A nanobody against an HTH domain-containing protein from Chitinophagaceae

The starting design was a nanobody that set all three CDRs and some framework against an HTH domain-containing protein from Chitinophagaceae, or possibly one domain of it. All structures and binding outcomes here were predicted by computation, and none was measured.

The target: MKIYFYRISAIDQCIQSECTGDAQRLATHLGIARSTLFKYLNDMKELGAPIDYCRRRKTFYYKYKGFFMLHFRQR

The starting nanobody: QVQLQESGGGSVQAGGSLRLSCVASGSVSSLNYMDWYRQAPGKQRELVAGISSTGRITYGDFVKGRFTISRDNAKNTVYLQMDSLKPEDTAVYYCAAVQGGDGFESEDYWGHGTQVTVSS

Predicted starting complex, target first:
């Protein structure tokens, strides 16, 4: 579970930079398989992230601004 | 479909200025990057400047502060102010835009280009 959140956070930071390269380059940068990257990307989209890919710029990007929140609450 | 129309090209002496405009029309929802590229004869097309729908700006390394990109989202228009022009800036300047779609499948659109010629 901890690695999953670290991977999501790392992918988010890469997409925020708007300089990811194509899927293979981004996957290589993260040290994961291309298929694994798409599993994360699809999970992020299901959580509401408006991820798209620009072939001309060779980057993933967010269609509009947003952020991920993780809350720990003391009871 | 999105149509892009460039304007503002022309001939100018070295050291002069030009202002390019690119207007997007048609189905313009979800446009993101609106970018200027240029291509000189025998060279590959290269990014000059780009601006996202959220205002994030990128310049090609060769710009060195000489050009300024701006965007009017209400008019779906991107502008390129080109100052301190050099003969090396002579090229056809193209406007490009990406439109988001479903999945990871965006669409690229290109204008027809506008000629910029800089004489020494």
């Amino acid at each position: 579970m901890k690695i999953y959140f670290y991977r999501i956070s790392a992918i988010d930071q890469c997409i925020q930079s708007e300089c990811t390269g194509d899927a293979q380059r981004l996957a290589t940068h993260l040290g994961i398989a291309r298929s694994t990257l798409f599993k994360y990307l699809n999970d992020m989209k299901e959580l509401g992230a408006p991820i798209d890919y620009c072939r001309r710029r060779k980057t993933f990007y967010y269609k509009y601004k947003g952020f991920f929140m993780l809350h720990f609450r003391q009871r | 479909q999105v149509q892009l129309q460039e304007s503002g090209g022309g001939s100018v002496q070295a050291g002069g200025s030009l202002r390019l405009s690119c207007v997007a029309s048609g189905s313009v929802s979800s446009l993101n990057y609106m970018d200027w590229y240029r291509q000189a004869p025998g060279k590959q097309r290269e990014l000059v400047a780009g601006i996202s729908s959220t205002g994030r700006i990128t310049y090609g390394d060769f710009v060195k502060g000489r050009f300024t990109i701006s965007r009017d989202n209400a008019k779906n228009t991107v502008y390129l102010q080109m100052d301190s022009l050099k003969p090396e800036d002579t090229a056809v300047y193209y406007c490009a835009a990406v439109q988001g779609g479903d999945g990871f499948e965006s669409e690229d659109y290109w204008g027809h280009g506008t000629q910029v010629t800089v004489s020494s």

Numbering runs sequentially along each chain and follows no antibody scheme. In CDR1, Tyr33 lay across the target's Cys54, Arg57, Thr59 and Tyr61 and hydrogen-bonded to its Glu18. In CDR2, the binder's Arg56 reached the backbone of target Gln16 and Ser17. The target has an Arg56 too, which formed salt bridges with the binder's Asp35 and Asp108. In CDR3, Phe104 nestled among target Phe38, Leu41, Lys45, Ile51 and Phe60. Each round mutated the best design so far, the baseline, and was judged against it.

Round 1 brought V98I and G101A to CDR3, and the predicted effect was strongly negative. The binder's Val98 had rested on target Cys54, and the backbone of its Gly101 had bonded to target Asp52. The variant could not be placed reliably, so crowding or a stiffer loop could only be guesses.

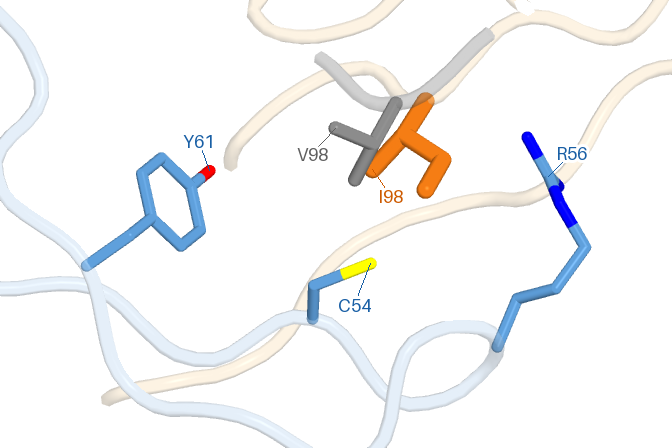
V98I near target Cys54, Arg56 and Tyr61, with the old side chain gray, the new one orange and the target's residues blue. These views use one predicted model apiece and draw its polar contacts as dashes; the discussion ignores those that don't recur across predictions.

In round 2, V98E with E105S scored below the baseline. A long acid replaced the valine against target Cys54, while the binder's Glu105, which had only brushed target Asp52, shrank to serine. With no trustworthy model of the complex, the cause stayed open.

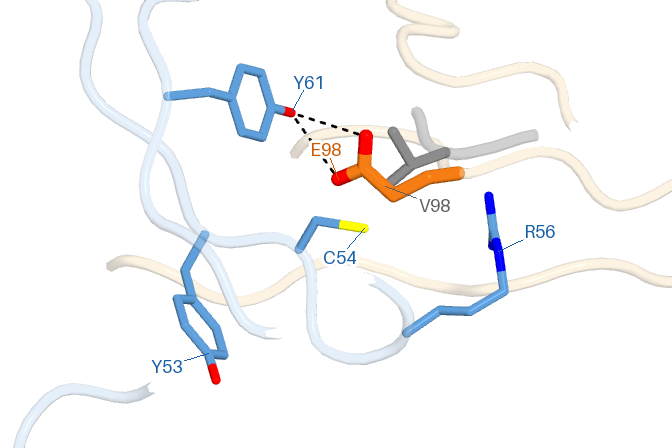
V98E with target Tyr53, Cys54, Arg56 and Tyr61.

Round 3 paired Y33F with S106D and was predicted to be neutral. The binder's Phe33 kept the ring contacts but lacked the hydroxyl for target Glu18, which bonded instead to the binder's Ser52 and Thr54. At binder position 106, aspartate traded serine's bond to the backbone of target Tyr53 for one to that of Arg55. These exchanges may have evened out, and the baseline stayed.

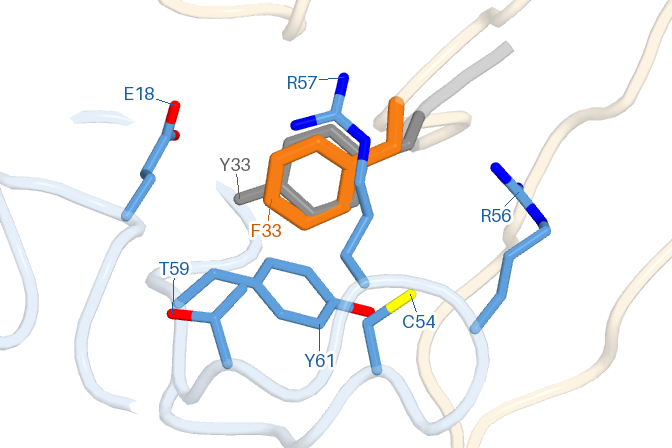
Y33F among target Glu18, Cys54, Arg57, Thr59 and Tyr61.

R56W and E105Y, in round 4, were predicted to be strongly deleterious. Tryptophan replaced the binder arginine that had bonded to the backbone of target Gln16 and Ser17, and tyrosine put another ring where glutamate had skimmed target Asp52. No dependable pose emerged, though losing a flexible, positive donor beside target Glu18 could have mattered.

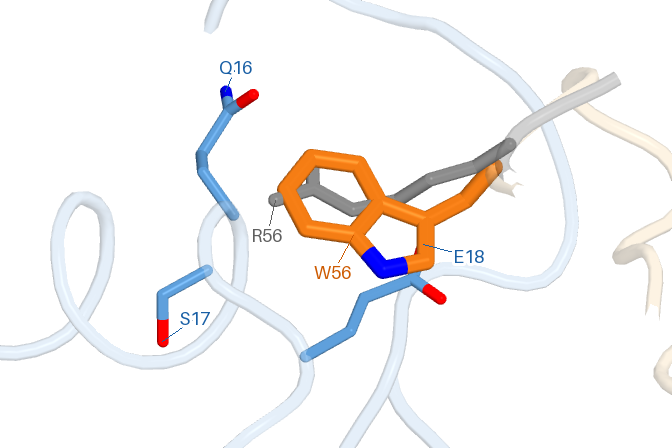
R56W beside target Gln16, Ser17 and Glu18.

Round 5 tried T54I and S106F, which scored far below the baseline. The binder's Thr54 had leaned on target Lys65, and its Ser106 had bonded to the strand backbone at target Tyr53. Both hydroxyls gave way to larger hydrophobic groups, and the binder's position became uncertain.

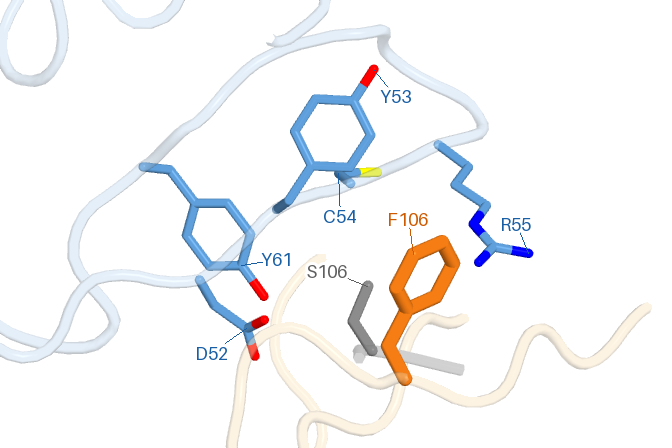
S106F with target Asp52, Tyr53, Cys54 and Tyr61.

For T54D with S106W, in round 6, the predicted effect was strongly negative. An acid might have suited target Lys65, but it came with a very large ring in place of the serine beside target Tyr53. Again the complex was unresolved. The two rounds together hinted that binder position 106 had little room.

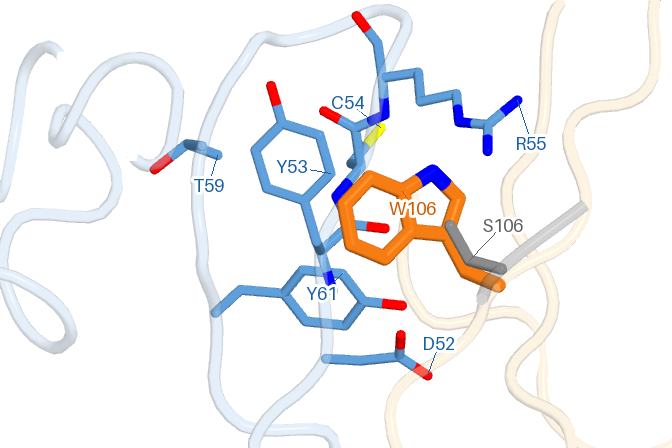
S106W near target Asp52, Tyr53 and Cys54, with the variant laid onto the earlier design's pose.

Round 7 combined R56H and F104Q, and it scored below the baseline. Histidine has less reach than the arginine that had met the backbone of target Gln16, and glutamine offered a polar amide to the largely hydrophobic pocket around target Phe38 and Ile51. Either could have hurt, but the model was too uncertain to say.

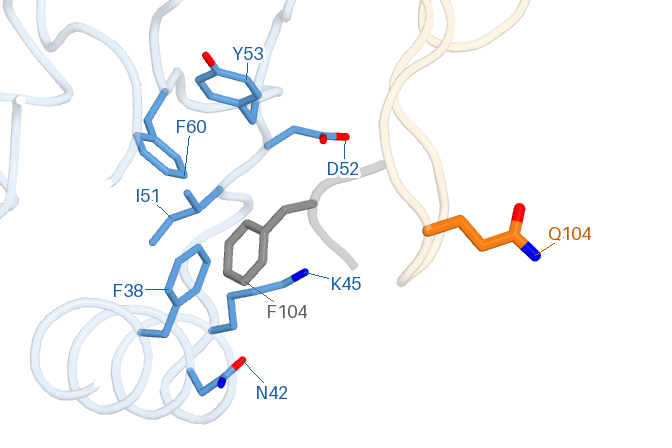
F104Q near target Phe38, Lys45, Ile51 and Phe60, with the variant laid onto the earlier design's pose.

In round 8, S30R and Y33F were predicted to be beneficial. The binder's Ser30 had made no lasting contact, whereas arginine reached target Tyr64. The binder's Phe33 held its patch and added a backbone bond to target Arg56, while its Ser52 again took up target Glu18. The longer reach of CDR1 may have helped, though neither mutation was tested alone. Both entered the baseline.

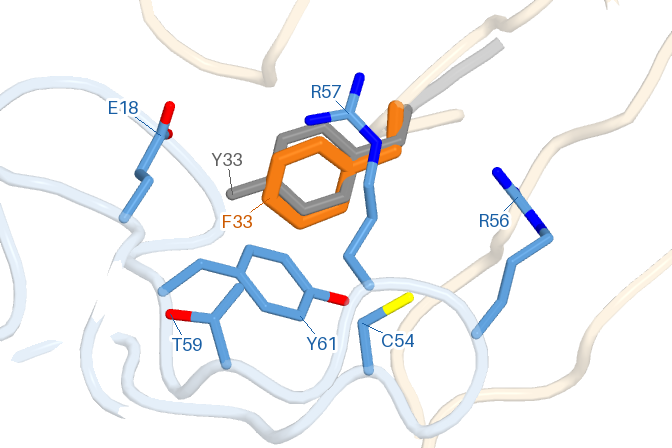
Y33F against target Glu18, Cys54, Arg56, Arg57 and Tyr61.

Round 9 introduced R30P and F104I, with a negative predicted effect. Proline gave up the contact with target Tyr64. Isoleucine lost the pocket formed by target Phe38, Leu41, Ile51 and Phe60 and merely grazed Asp52, suggesting that being hydrophobic was not enough there.

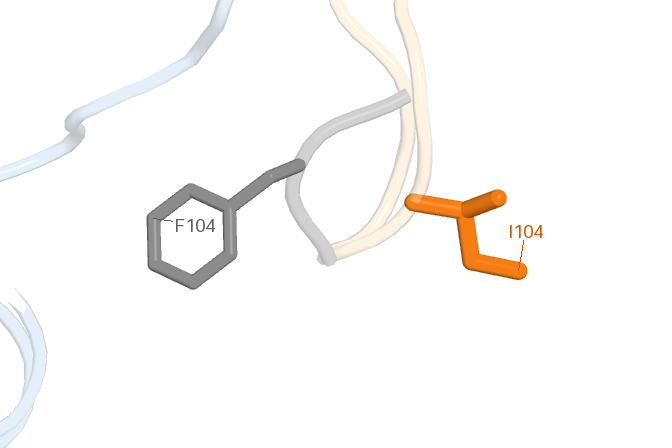
F104I, with the old binder laid onto the new pose and no target residue close enough to be drawn.

R56S and A96W, in round 10, scored below the baseline. Serine lost the binder arginine's bond to the backbone of target Gln16 and its salt bridge with target Glu18. Tryptophan spread from target Arg56 onto Cys54 and Arg57, but the binder's Asp35 lost its salt bridge to that Arg56. The added surface apparently did not repay the polar losses.

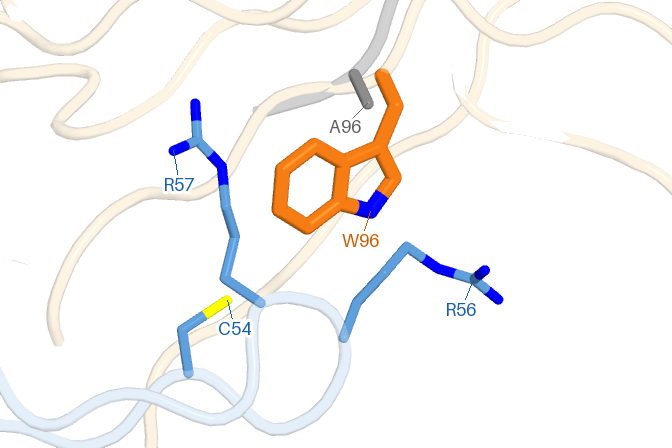
A96W with target Cys54, Arg56 and Arg57.

Round 11 made F33M and G100N, a pair predicted to be deleterious. Methionine still touched target Glu18, Cys54 and Tyr61 but lost Arg57 and Thr59, as might be expected without a broad ring. Asparagine, replacing a glycine at the fringe of the interface, bonded to target Tyr61 and met Lys63, while the binder's Ser106 lost its own bond to that tyrosine.

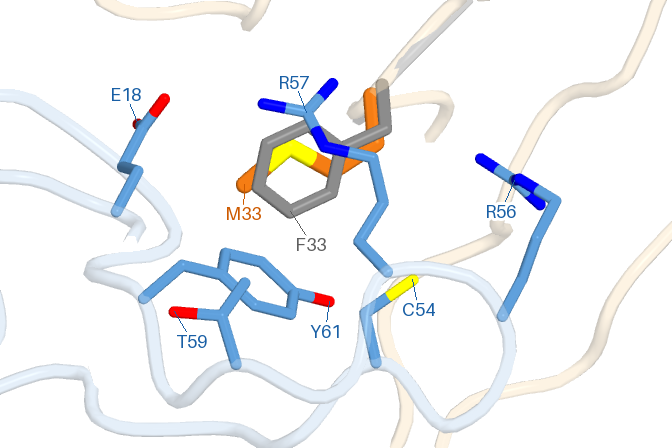
F33M among target Glu18, Cys54, Arg57, Thr59 and Tyr61.

In round 12, N32G with E105N scored far above the baseline. Glycine all but gave up the binder's contact with target Tyr61 at position 32, and Asn105 kept the backbone bond to target Asp52 that glutamate had by then formed. The contacts explained little of so large a gain. Removing a negative charge near that aspartate may have eased repulsion, or glycine may have relaxed CDR1. Both mutations were carried forward.

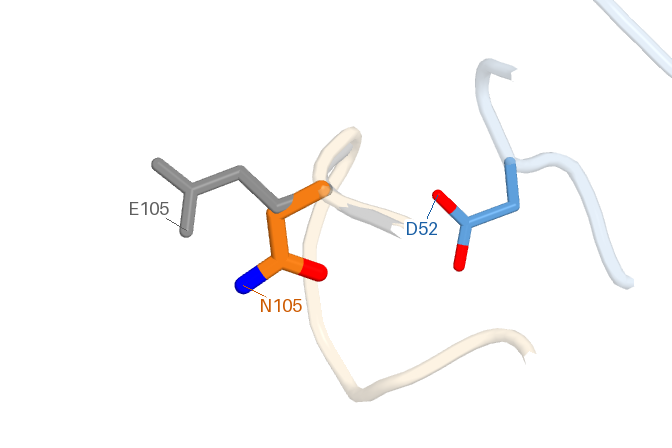
E105N beside target Asp52.

Round 13 tested V98D and S106Q, and the predicted effect was negative. Aspartate stayed against target Cys54 and added a salt bridge to target Arg56 and a hydrogen bond to Tyr61. Glutamine, however, lost the bonds that the binder's Ser106 had made with target Asp52, Tyr53 and Tyr61, including the backbone pairing with Tyr53. That lost network seemed the likelier cost.

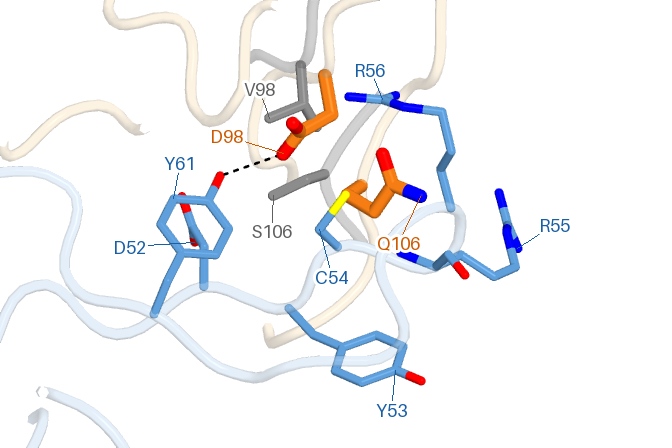
S106Q and V98D with target Asp52, Tyr53, Cys54, Arg56 and Tyr61.

G100S and N105E, in round 14, were predicted to be deleterious. Serine gained a bond to target Asp52 and a contact with Lys63, but the restored glutamate lost the backbone bond to that aspartate, as did the binder's Ser106. This fitted the idea of charge repulsion, although the loss of a flexible glycine could also have unsettled CDR3.

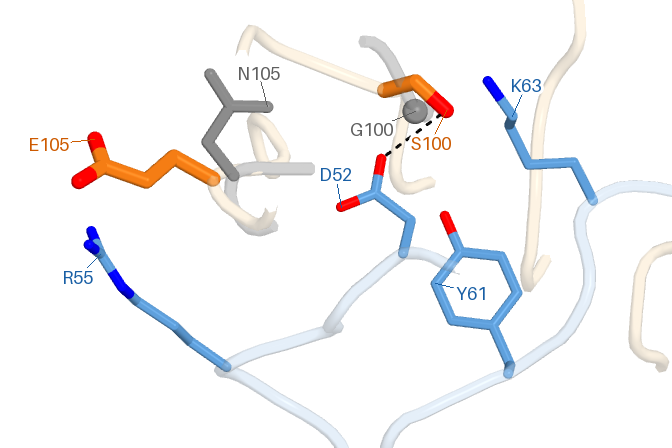
G100S and N105E near target Asp52, Arg55, Tyr61 and Lys63.

Round 15, with F33R and R56S, scored far below the baseline. The binder's ring over target Cys54 and Tyr61 became a positive charge near target Arg57, and the binder also lost the arginine paired with target Glu18. No credible pose remained to show which mattered more.

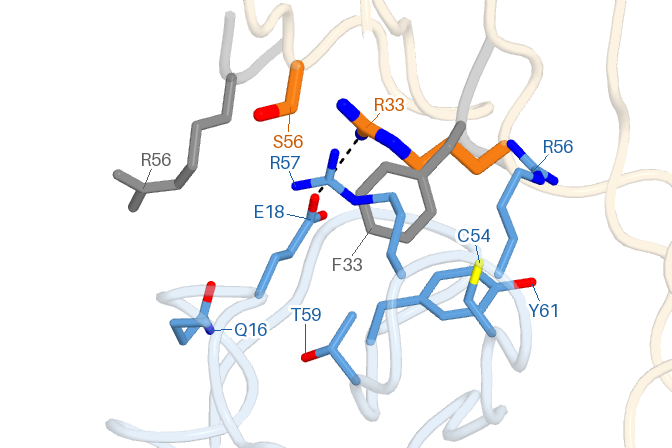
F33R and R56S with target Gln16, Glu18, Cys54, Arg57 and Tyr61.

In round 16 came A96N and F104L, whose predicted effect was strongly negative. The polar asparagine scarcely met target Arg56, on which alanine had rested. Leucine kept target Phe38, Ile51 and Phe60 and picked up Tyr53, but lost Leu41 and Lys45, so it appeared to fill the pocket less fully than phenylalanine.

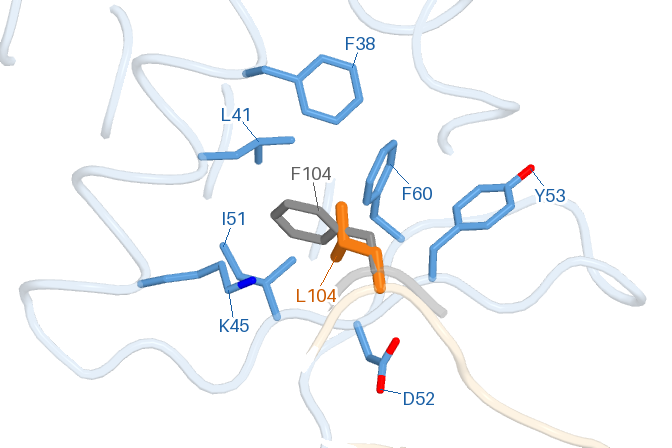
F104L among target Phe38, Leu41, Lys45, Ile51 and Phe60.

Round 17 joined A96V to V98D and was predicted to be beneficial. Valine kept alanine's contact with target Arg56. Aspartate again paired with that arginine and bonded to target Tyr61, this time with the binder's Ser106 in place. The binder's Gly101 lost its backbone bonds to target Asp52 and Lys63, but a short acid on this basic surface plausibly made up for them. Both mutations joined the baseline.

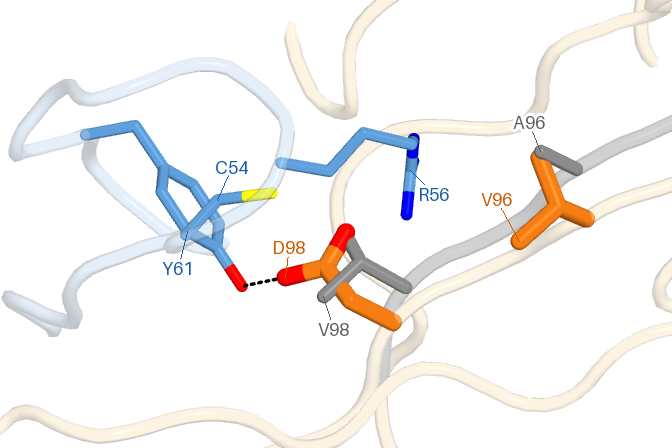
V98D and A96V with target Cys54, Arg56 and Tyr61.

F33Y and S106A, in round 18, scored far below the baseline. Tyrosine regained its bond to target Glu18, and the binder's Ser52 lost its own. Alanine preserved the backbone bonds to target Asp52 and Tyr53 but had no hydroxyl for the additional bond to the Tyr53 backbone. These small changes did not clearly account for so large a drop.

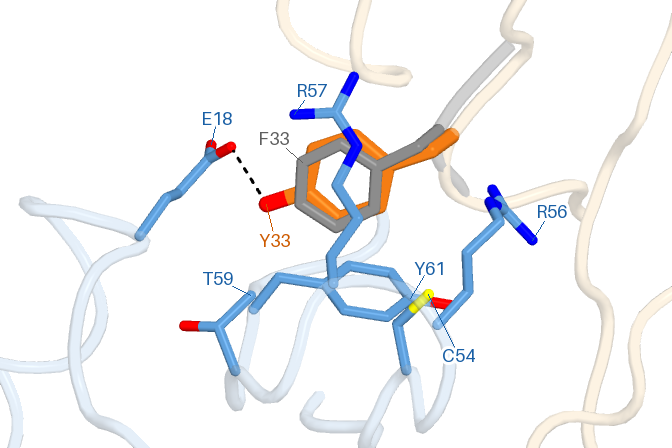
F33Y with target Glu18, Cys54, Arg57, Thr59 and Tyr61.

The best design overall was the one from round 17, carrying S30R, N32G, Y33F, A96V, V98D and E105N. It scored far above the start, and its interface was predicted with confidence.

Its sequence: QVQLQESGGGSVQAGGSLRLSCVASGSVSRLGFMDWYRQAPGKQRELVAGISSTGRITYGDFVKGRFTISRDNAKNTVYLQMDSLKPEDTAVYYCVADQGGDGFNSEDYWGHGTQVTVSS

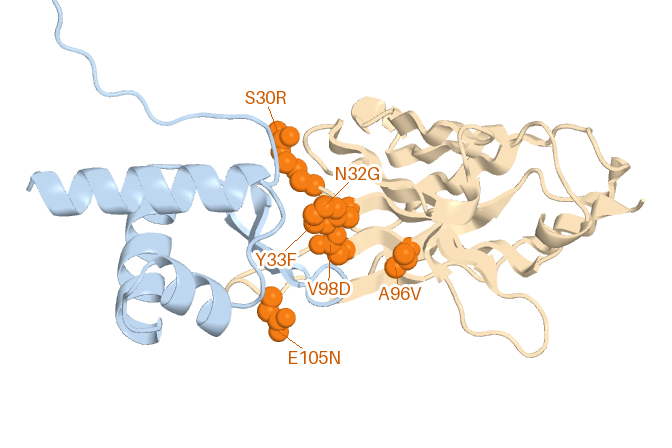
The final complex, with the target pale blue, the binder pale orange and the side chains that differ from the start as orange spheres.

Mutations always came in pairs, so the preference at any one position was an inference. The predictions favored two aromatic anchors on the binder: Phe104 in the pocket of target Phe38, Leu41, Ile51 and Phe60, and Phe33 across target Cys54, Arg57, Thr59 and Tyr61. Along the target strand at Asp52 and Tyr53, they favored a neutral Asn105 and a small, hydroxyl-bearing Ser106.

They also favored complementary charge. The target's Arg56 was best met by the binder's Asp35, Asp98 and Asp108, with a compact Val96 alongside. The target's Glu18 was served by the binder's Arg56 and the hydroxyls of its Ser52 and Thr54. In CDR1, the best design had Arg30 reaching target Lys63 and Tyr64, with a glycine at position 32.

What the predictions suggested avoiding on the binder was a nonaromatic residue at 33 or 104, bulk at 106, an acid at 105, and the loss of its Arg56 or its CDR3 glycines at 100 and 101. New contacts generally did not pay when the same variant broke the polar bonds already in place.